The binder covered a largely helical surface on a carboxymuconolactone decarboxylase family protein from Nevskiaceae. Aromatic and aliphatic side chains made up much of this patch, with a proline-rich loop and some charged residues alongside. The structures and outcomes described here were all computed, and none was measured.

Target sequence: MSRYDRKKGVEVFNEVYCGKVPLPAEEGQSPFLDYMLETLFGTLWADETLSIRDRRLLLIGAIAAQGDPTTLTIQLRSALLRGELTPAQLDAVAVFLTQYVGYPKGSQLFTVCNSVKAEAPQK

Starting sequence of the 89-residue minibinder: RDYSAYDPYTAEQLTPLIAIIKLPRQAIINLARNMKNPTPEERARVAEALEDANELIRALRRRRREVRAAAGEGPSDDDDDDDDDLPPQ

Computed backbone of the complex, before any changes:
């Protein structure tokens, strides 16, 4: 697929992150952002075979297994803001994933869920 | 490259930006590994994208250290891990 996917990639990127992550570089200014928008967002995230919600749930699982709380926070926050998951569903995700990633990483996942839910009354 | 667009950001804002950049950087590394018979041009484009990502992460981490120093916060534990996950210059 071609460079046409960059424009679609920008649209999808802003959907995935609720417009909260600015993309200041214009086309041609950042080889990284150009490639990211064309490939990851313009082809993979944009592929409707799986919804954004489905892809996010997969990504949350993968990140939880890695134990990266900052990246988890970003995904869980976006899931709440977009209405992909309710606060109760965040808890259900944490309960479920804990069984597969183990209690140290599961505890971290609950900590992040609670932190993100504490933001939700303002969002 | 000029990363001054990020100069107004606080350390609290820079931390999630670094994380957001690192995730797609790793995904691009994996995509490159799965390319079937990439042309030299495709290889060069991926390499340039990853080099740019590395430079951006380094710049954002440096800026976060500067912001923290200007605020009188002294070094943070995440400052000690700066660039360990990146290739050497």
């Amino acid at each position: 697929m071609s460079r046409y996917d960059r424009k679609k990639g920008v649209e999808v990127f802003n959907e995935v992150y609720c417009g909260k992550v600015p993309l200041p570089a214009e086309e041609g200014q950042s080889p990284f952002l150009d490639y990211m928008l064309e490939t990851l967002f313009g082809t993979l995230w944009a592929d409707e075979t799986l919804s954004i919600r489905d892809r996010r749930l997969l990504l949350i699982g993968a990140i939880a297994a890695q134990g990266d709380p900052t990246t988890l926070t970003i995904q869980l926050r976006s899931a709440l803001l977009r209405g992909e998951l309710t606060p109760a569903q965040l808890d259900a995700v944490a309960v479920f994933l804990t069984q597969y990633v183990g209690y140290p990483k599961g505890s971290q996942l609950f900590t992040v869920c609670n932190s993100v839910k504490a933001e939700a009354p303002q969002k | 490259r000029d990363y001054s667009a990020y100069d107004p950001y606080t350390a609290e804002q820079l931390t999630p930006l670094i994380a957001i950049i690192k995730l797609p950087r790793q995904a691009i590394i994996n995509l490159a590994r799965n390319m079937k018979n990439p042309t030299p041009e495709e290889r060069a484009r991926v390499a340039e994208a990853l080099e740019d990502a590395n430079e951006l992460i380094r710049a954002l981490r440096r800026r976060r250290r500067e912001v923290r120093a200007a605020a009188g916060e002294g070094p943070s534990d995440d400052d000690d891990d700066d660039d360990d996950d990146l290739p050497p210059q």

The binder's first helix lay against the target's Phe32, Met36, Leu40 and Ile74, and its second against Pro31, Phe32 and Tyr35. Its N-terminal loop also reached the target. Each candidate changed the binder alone and was compared with the reference, the best design up to that point.

## Candidate 1: position 5

Proline in place of Ala5 left predicted engagement of the target about the same. Alanine, in the binder's N-terminal loop, had rested against the target's Pro24, whereas proline only grazed it. That contact appeared to contribute little, and the starting design remained the reference.

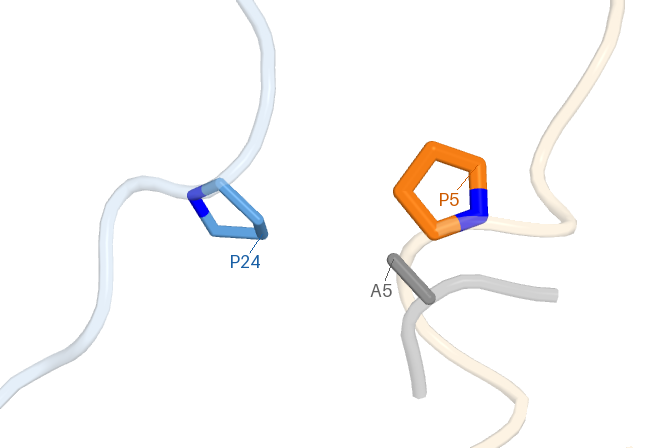
Proline in place of Ala5 near the target's Pro24, with the old side chain gray, the new one orange and target residues blue. In every panel, a dashed line is a polar contact in that particular model; only those that persist from model to model count as bonds in the text.

## Candidate 2: position 1

Glutamate in place of Arg1 left modelled affinity essentially as it was. Arginine had leaned on the target's Pro31, while glutamate found no lasting partner. Chain ends are often mobile, which may explain why reversing the charge mattered so little. The swap was not kept.

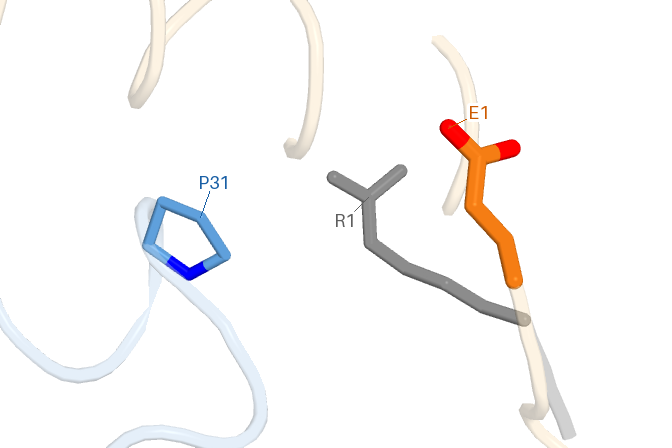
Glutamate in place of Arg1, shown with the target's Pro31.

## Candidate 3: position 45

With tyrosine in place of Arg45, the predicted interface was far worse than the reference's. Arginine, on the second helix, had both lain against the target's Tyr35 and formed a salt bridge with its Glu38. Tyrosine preserved only the packing, and a new contact between the binder's Pro24 and the target's Leu40 did not compensate. Exchanging a flexible, charged side chain for a rigid, neutral ring probably suited this charged margin poorly, and the swap was rejected.

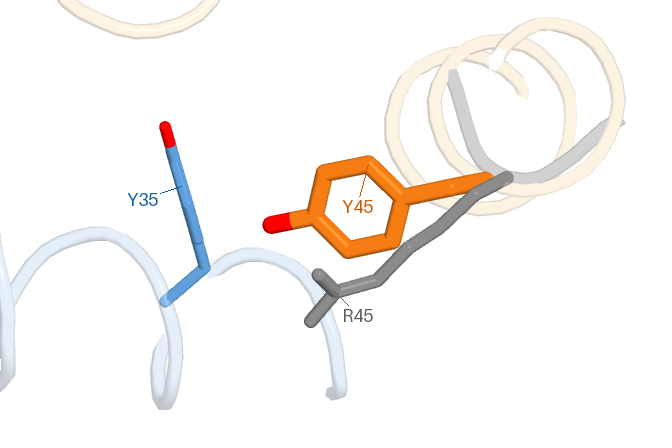
Tyrosine in place of Arg45 beside the target's Tyr35, with the old binder laid onto the new pose.

## Candidate 4: position 6

With valine in place of Tyr6, binding was expected to stay level with the reference. Both residues reached the target's Pro24 from the binder's loop, so an aromatic ring seemed unnecessary. The binder's Leu17 and Leu56 also met that proline, and its own Pro24 met the target's Leu40, without evident benefit. The reference stood.

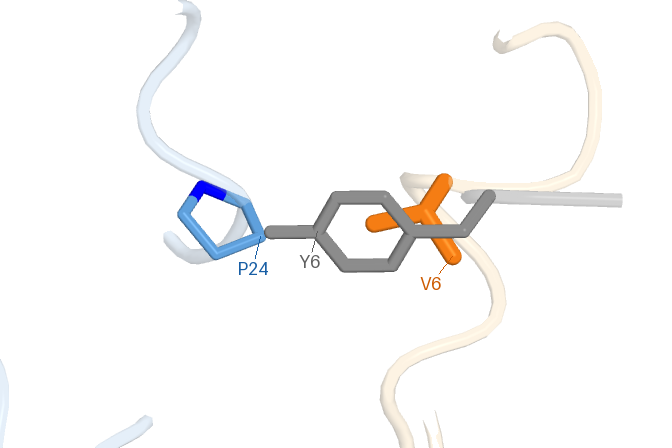
Valine in place of Tyr6, shown with the target's Pro24.

## Candidate 5: position 1

The variant with histidine in place of Arg1 was predicted to be about as effective a binder as the reference. The histidine took over arginine's contact with the target's Pro31, leaving the interface much as before. It was not carried forward.

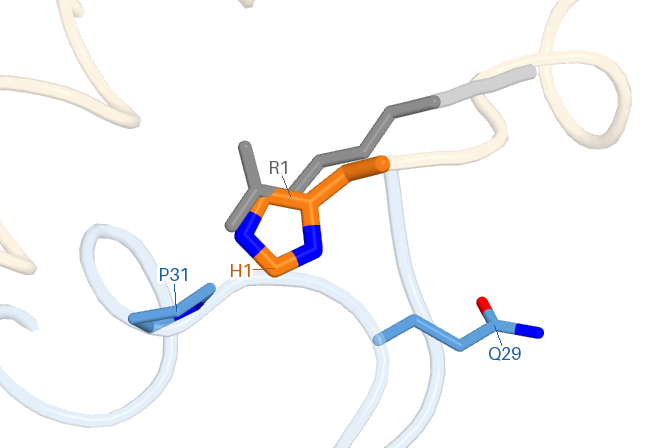
Histidine in place of Arg1, shown with the target's Gln29 and Pro31.

## Candidate 6: position 56

With alanine in place of Leu56, computed affinity stood below that of the reference. Leucine had extended from the second helix to the target's Phe32, but alanine made no persistent contact. A methyl group was probably too short to cover this part of the surface, and leucine was retained.

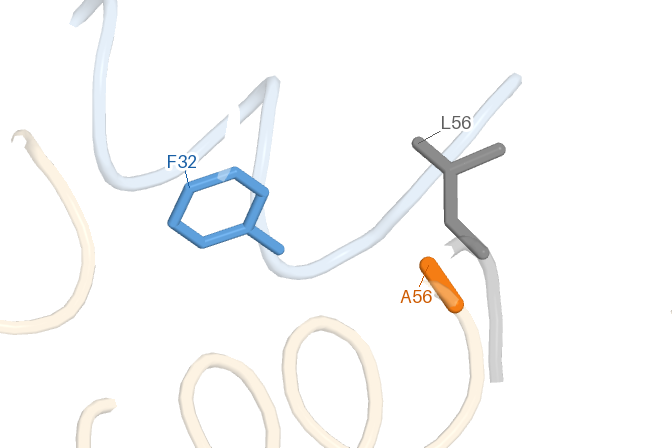
Alanine in place of Leu56, shown with the target's Phe32.

## Candidate 7: positions 31 and 53

Methionine in place of Leu31, together with glycine in place of Ala53, improved predicted engagement. On the first helix, leucine had touched the target's Leu40, whereas the longer, more pliable methionine met Thr39. On the second, glycine only brushed the target's Phe32, against which alanine had packed.

The surroundings shifted too. The binder's Pro24 left the target's Phe32 and gained Leu40, while the binder's Arg25 and Ile20 reached the target's Phe32 and Phe13, respectively. The helices may have settled into a better fit, but neither swap was tried alone, so neither could take the credit. Both entered the new reference.

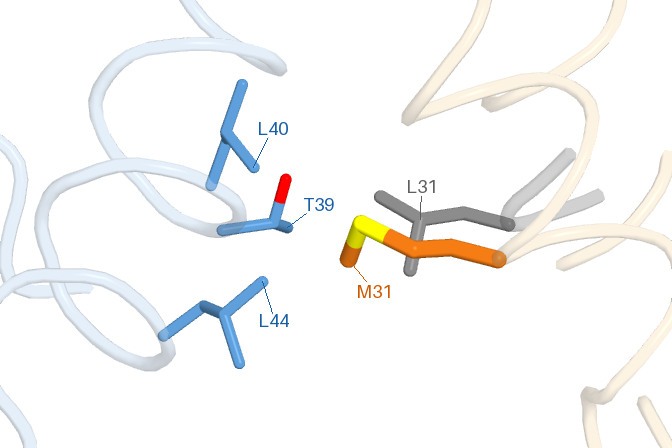
Methionine in place of Leu31, shown with the target's Thr39, Leu40 and Leu44.

## Candidate 8: position 45

Lysine in place of Arg45 left predicted affinity roughly unchanged. Like arginine, it laid its chain against the target's Tyr35 and paired its charge with Glu38. Arginine's particular head group therefore seemed dispensable, although with no gain the reference kept it.

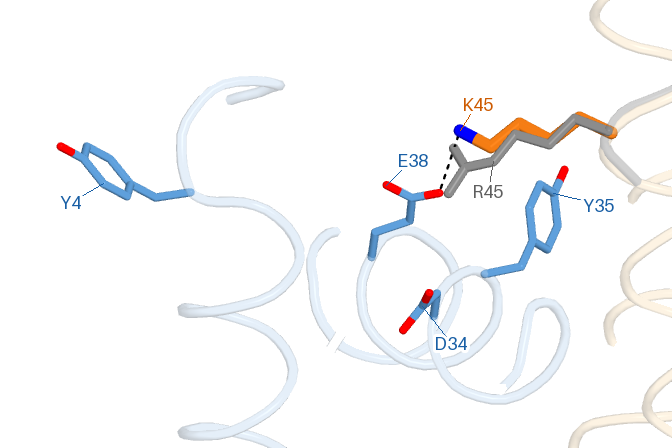
Lysine in place of Arg45, shown with the target's Tyr4, Asp34, Tyr35 and Glu38.

## Candidate 9: position 16

With glutamate in place of Pro16, the modelled interface was better than the reference's. Proline, in the first helix, had packed against the target's Ile74. Glutamate preserved that contact and added a salt bridge to the target's Arg77, a plausible source of the gain. In addition, the binder's Tyr9 formed a hydrogen bond to the backbone of the target's Pro22, and the binder's Ile28 and Met31 reached the target's Leu40. This candidate became the reference.

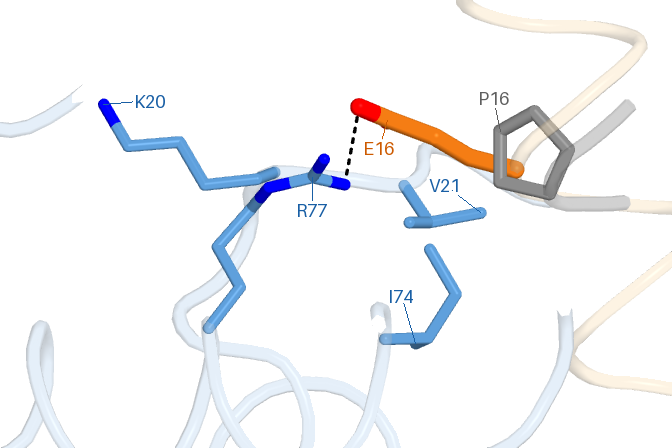
Glutamate in place of Pro16, shown with the target's Lys20, Val21, Ile74 and Arg77.

## Candidate 10: position 1

With lysine in place of Arg1, binding was expected to remain about level. Lysine kept the charge but gave up the contact with the target's Pro31, and the binder's Met31 slipped off the target's Thr39. Neither loss appeared costly, and the reference was unchanged.

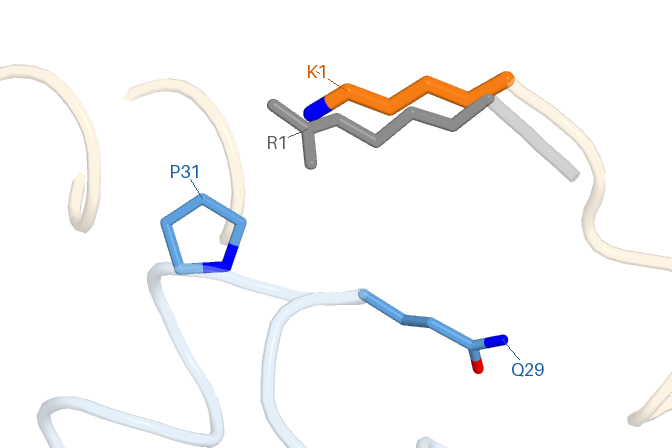
Lysine in place of Arg1, shown with the target's Gln29 and Pro31.

## Candidate 11: position 1

The variant with glycine in place of Arg1 was predicted to bind about as well as the reference. Contact with the target's Pro31 gave way to a faint touch on Gln29, whose backbone formed a hydrogen bond with that of the binder's Asp2. The terminus apparently needed no side chain at all. The swap was not adopted.

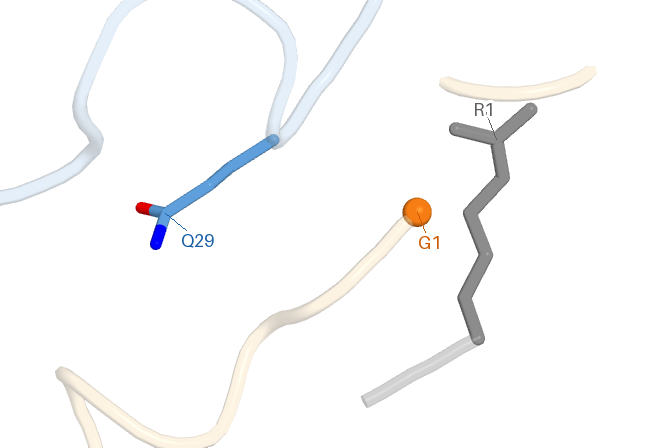
Glycine in place of Arg1 near the target's Gln29, with the old binder laid onto the new pose.

## Candidate 12: position 19

With proline in place of Ala19, computed affinity stood level with the reference. Alanine, on the first helix, had met the target's Thr70 and Thr71, and the proline ring added Ile74. The binder's Glu42 gained a salt bridge to the target's Arg3, while the binder's Met31 and Asp52 lost packing against the target's Thr39 and Ser30. These changes may have cancelled out, and alanine stayed.

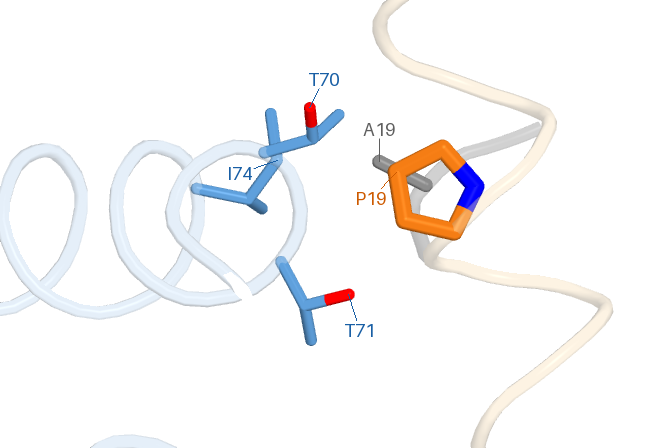
Proline in place of Ala19, shown with the target's Thr70, Thr71 and Ile74.

## Candidate 13: position 56

Valine in place of Leu56 made little difference to predicted engagement. In this reference, leucine rested on the target's Leu33 rather than Phe32, and valine merely skimmed Ser30. The binder's Ala5, Ile28 and Met31 also lost contacts. The contacts did not explain why valine was tolerated when alanine had not been, although the reference had changed in between. Leucine remained.

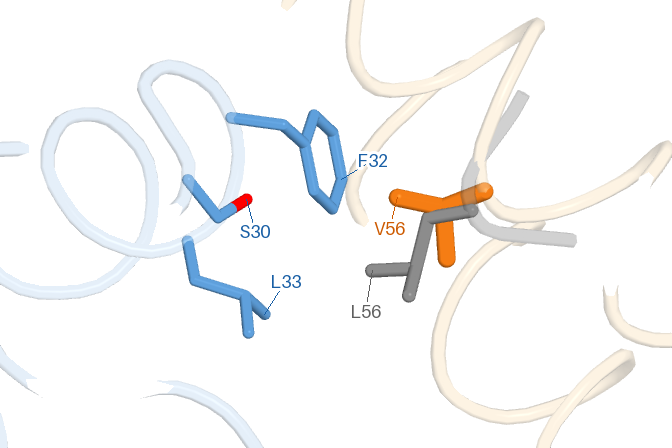
Valine in place of Leu56, shown with the target's Ser30, Phe32 and Leu33.

## Candidate 14: position 1

Histidine in place of Arg1, now on the updated reference, left modelled affinity much as it was. This time histidine did not hold the target's Pro31, and the binder's Glu16 and Met31 lost their packing on the target's Ile74 and Thr39. The terminal contact again seemed optional, and the swap was set aside.

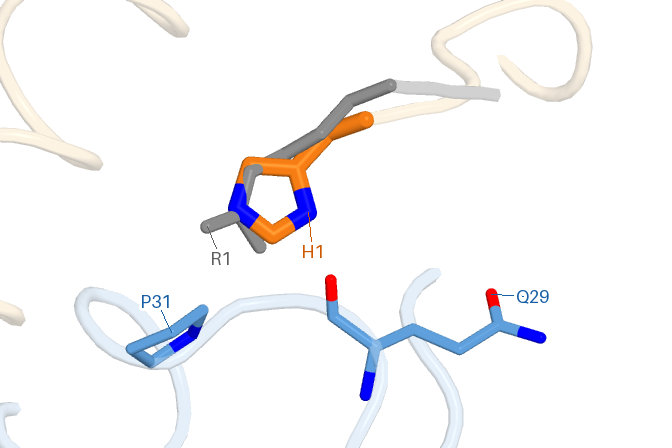
Histidine in place of Arg1, shown with the target's Gln29 and Pro31.

## Candidate 15: position 6

With phenylalanine in place of Tyr6, the predicted interface was about equal to the reference's. The ring still lay against the target's Pro24, suggesting that tyrosine's hydroxyl added little. The reference kept tyrosine.

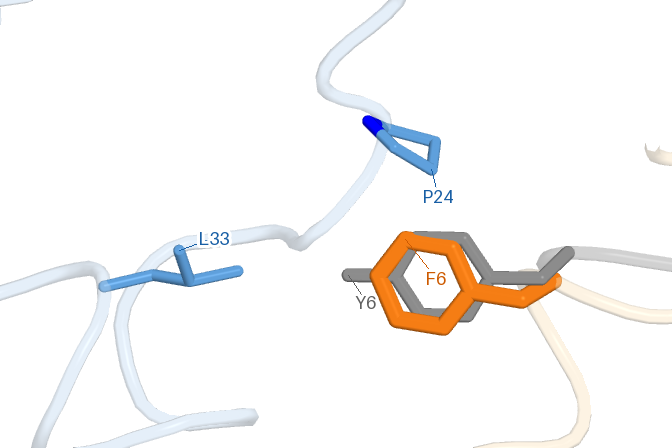
Phenylalanine in place of Tyr6, shown with the target's Pro24 and Leu33.

## Candidate 16: position 17

With asparagine in place of Leu17, binding was expected to hold level. This first-helix position traded hydrophobic contact with the target's Leu23 for a hydrogen bond to the backbone of its Pro22. The binder's Gln13 also reached that proline, while its Ile28 and Met31 left the target's Leu40. An accessible backbone may have let a polar group stand in for a nonpolar one, but the swap was not kept.

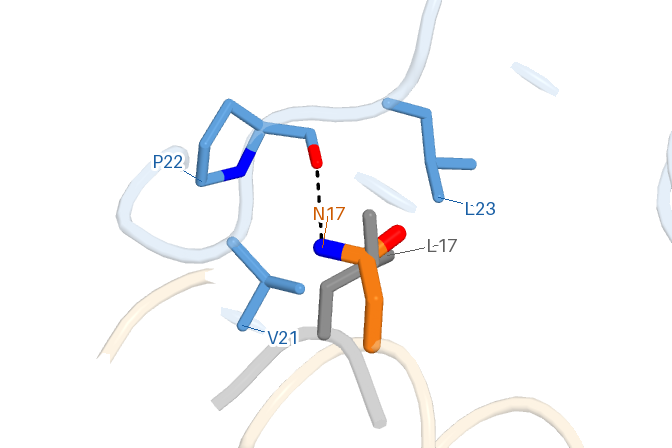
Asparagine in place of Leu17, shown with the target's Val21, Pro22 and Leu23.

## Candidate 17: position 45

The variant with glutamate in place of Arg45 was predicted to be a comparable binder to the reference. Glutamate still packed on the target's Tyr35. It lost the salt bridge to the target's Glu38, now a nearby like charge, but formed another with the target's Arg3. With partners of both signs in reach, the site seemed to accept either charge, whereas neutral tyrosine could pair with neither. Arginine was retained.

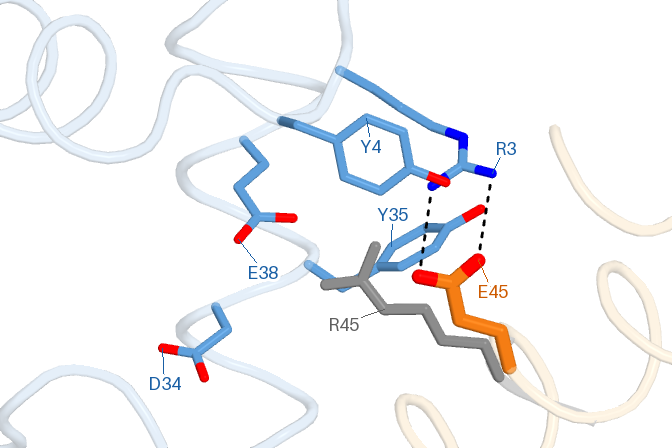
Glutamate in place of Arg45, shown with the target's Arg3, Tyr4, Asp34, Tyr35 and Glu38.

## Candidate 18: positions 5 and 56

With methionine in place of Ala5 and arginine in place of Leu56, computed affinity stood about level with the reference. Methionine lost alanine's contact with the target's Pro24, and arginine exchanged packing on the target's Leu33 for a hydrogen bond to Ser30. Among other shifts, the binder's Tyr9 lost its hydrogen bond, and the binder's Pro24 moved from the target's Leu40 back to Phe32. The two swaps' effects could not be separated, and neither was carried forward.

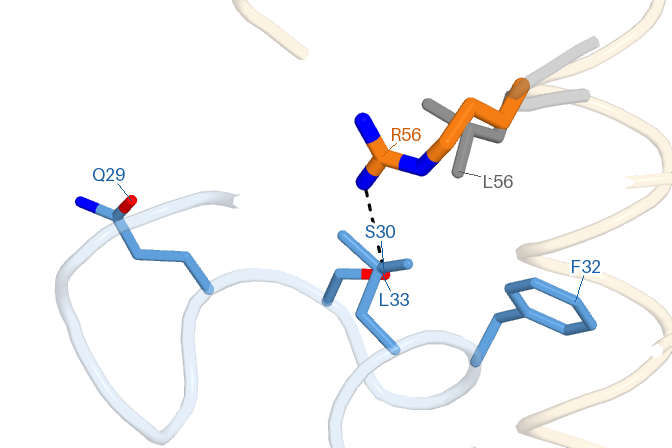
Arginine in place of Leu56, shown with the target's Gln29, Ser30, Phe32 and Leu33.

## Candidate 19: position 24

Alanine in place of Pro24 improved predicted engagement. The binder's proline had touched the target's Met36 and Leu40, whereas alanine kept only Met36. The binder's Ile28 and Met31 also left the target's Leu40, and its Ala19 left the target's Thr70. These losses did not explain the gain. Proline lacks the amide hydrogen needed for regular helical bonding, so alanine may have steadied the first helix. The swap was kept.

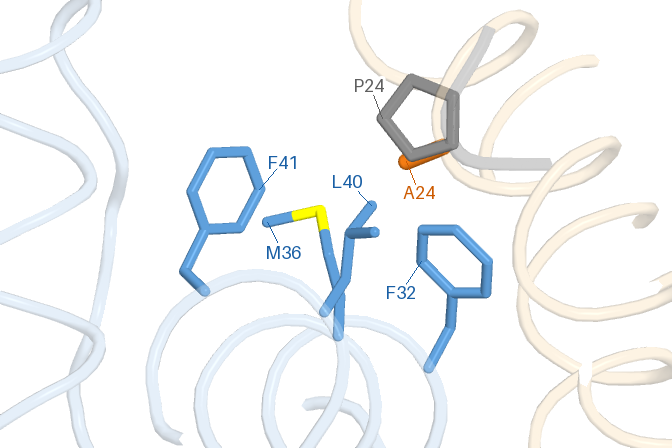
Alanine in place of the binder's Pro24, shown with the target's Phe32, Met36, Leu40 and Phe41.

## The resulting design

Candidate 19 was the best overall, carrying Glu16, Ala24, Met31 and Gly53. Its interface was modelled with confidence, and it was predicted to bind far better than the starting design.

Final sequence: RDYSAYDPYTAEQLTELIAIIKLARQAIINMARNMKNPTPEERARVAEALEDGNELIRALRRRRREVRAAAGEGPSDDDDDDDDDLPPQ

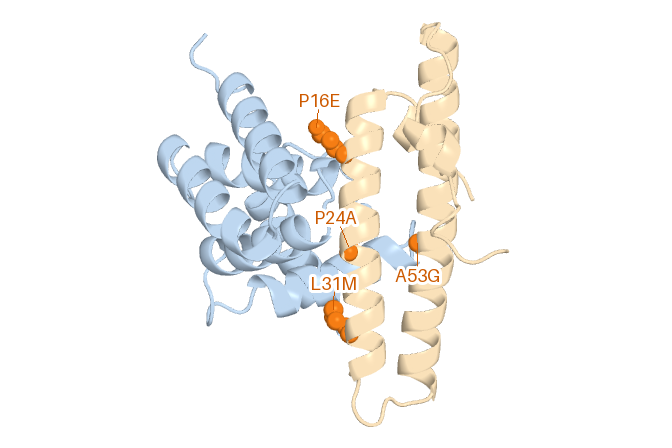
The final complex, with the target pale blue, the binder pale orange and side chains that differ from the start as orange spheres.

## What the target wanted from a binder

The predictions favored a hydrophobic first helix. The binder's Ile20 covered the target's Phe13, Tyr17, Val21 and Ile74; its Leu23 met Leu59, Ile63 and Thr71; and its Ile21 and Ile28 shared Phe32. On the second helix, Val46 and Ala49 met the target's Tyr35, and Asp52 formed hydrogen bonds to the target's Ser30 and the backbone of Phe32. These binder positions were never varied, so their importance was inferred from contacts alone.

Among the varied positions, the predictions favored glutamate at 16, within reach of the target's Arg77, and a small, helix-forming alanine at 24. Met31 and Gly53 were supported only as a pair. Position 45 suited a flexible, charged side chain that could lie on the target's Tyr35 and pair with its Glu38 or Arg3. The swaps to avoid were tyrosine at 45 and, at least in the starting design, alanine at 56. Positions 1, 5, 6, 17 and 19 tolerated the swaps tried, and additional contacts alone were no reliable sign of stronger predicted binding.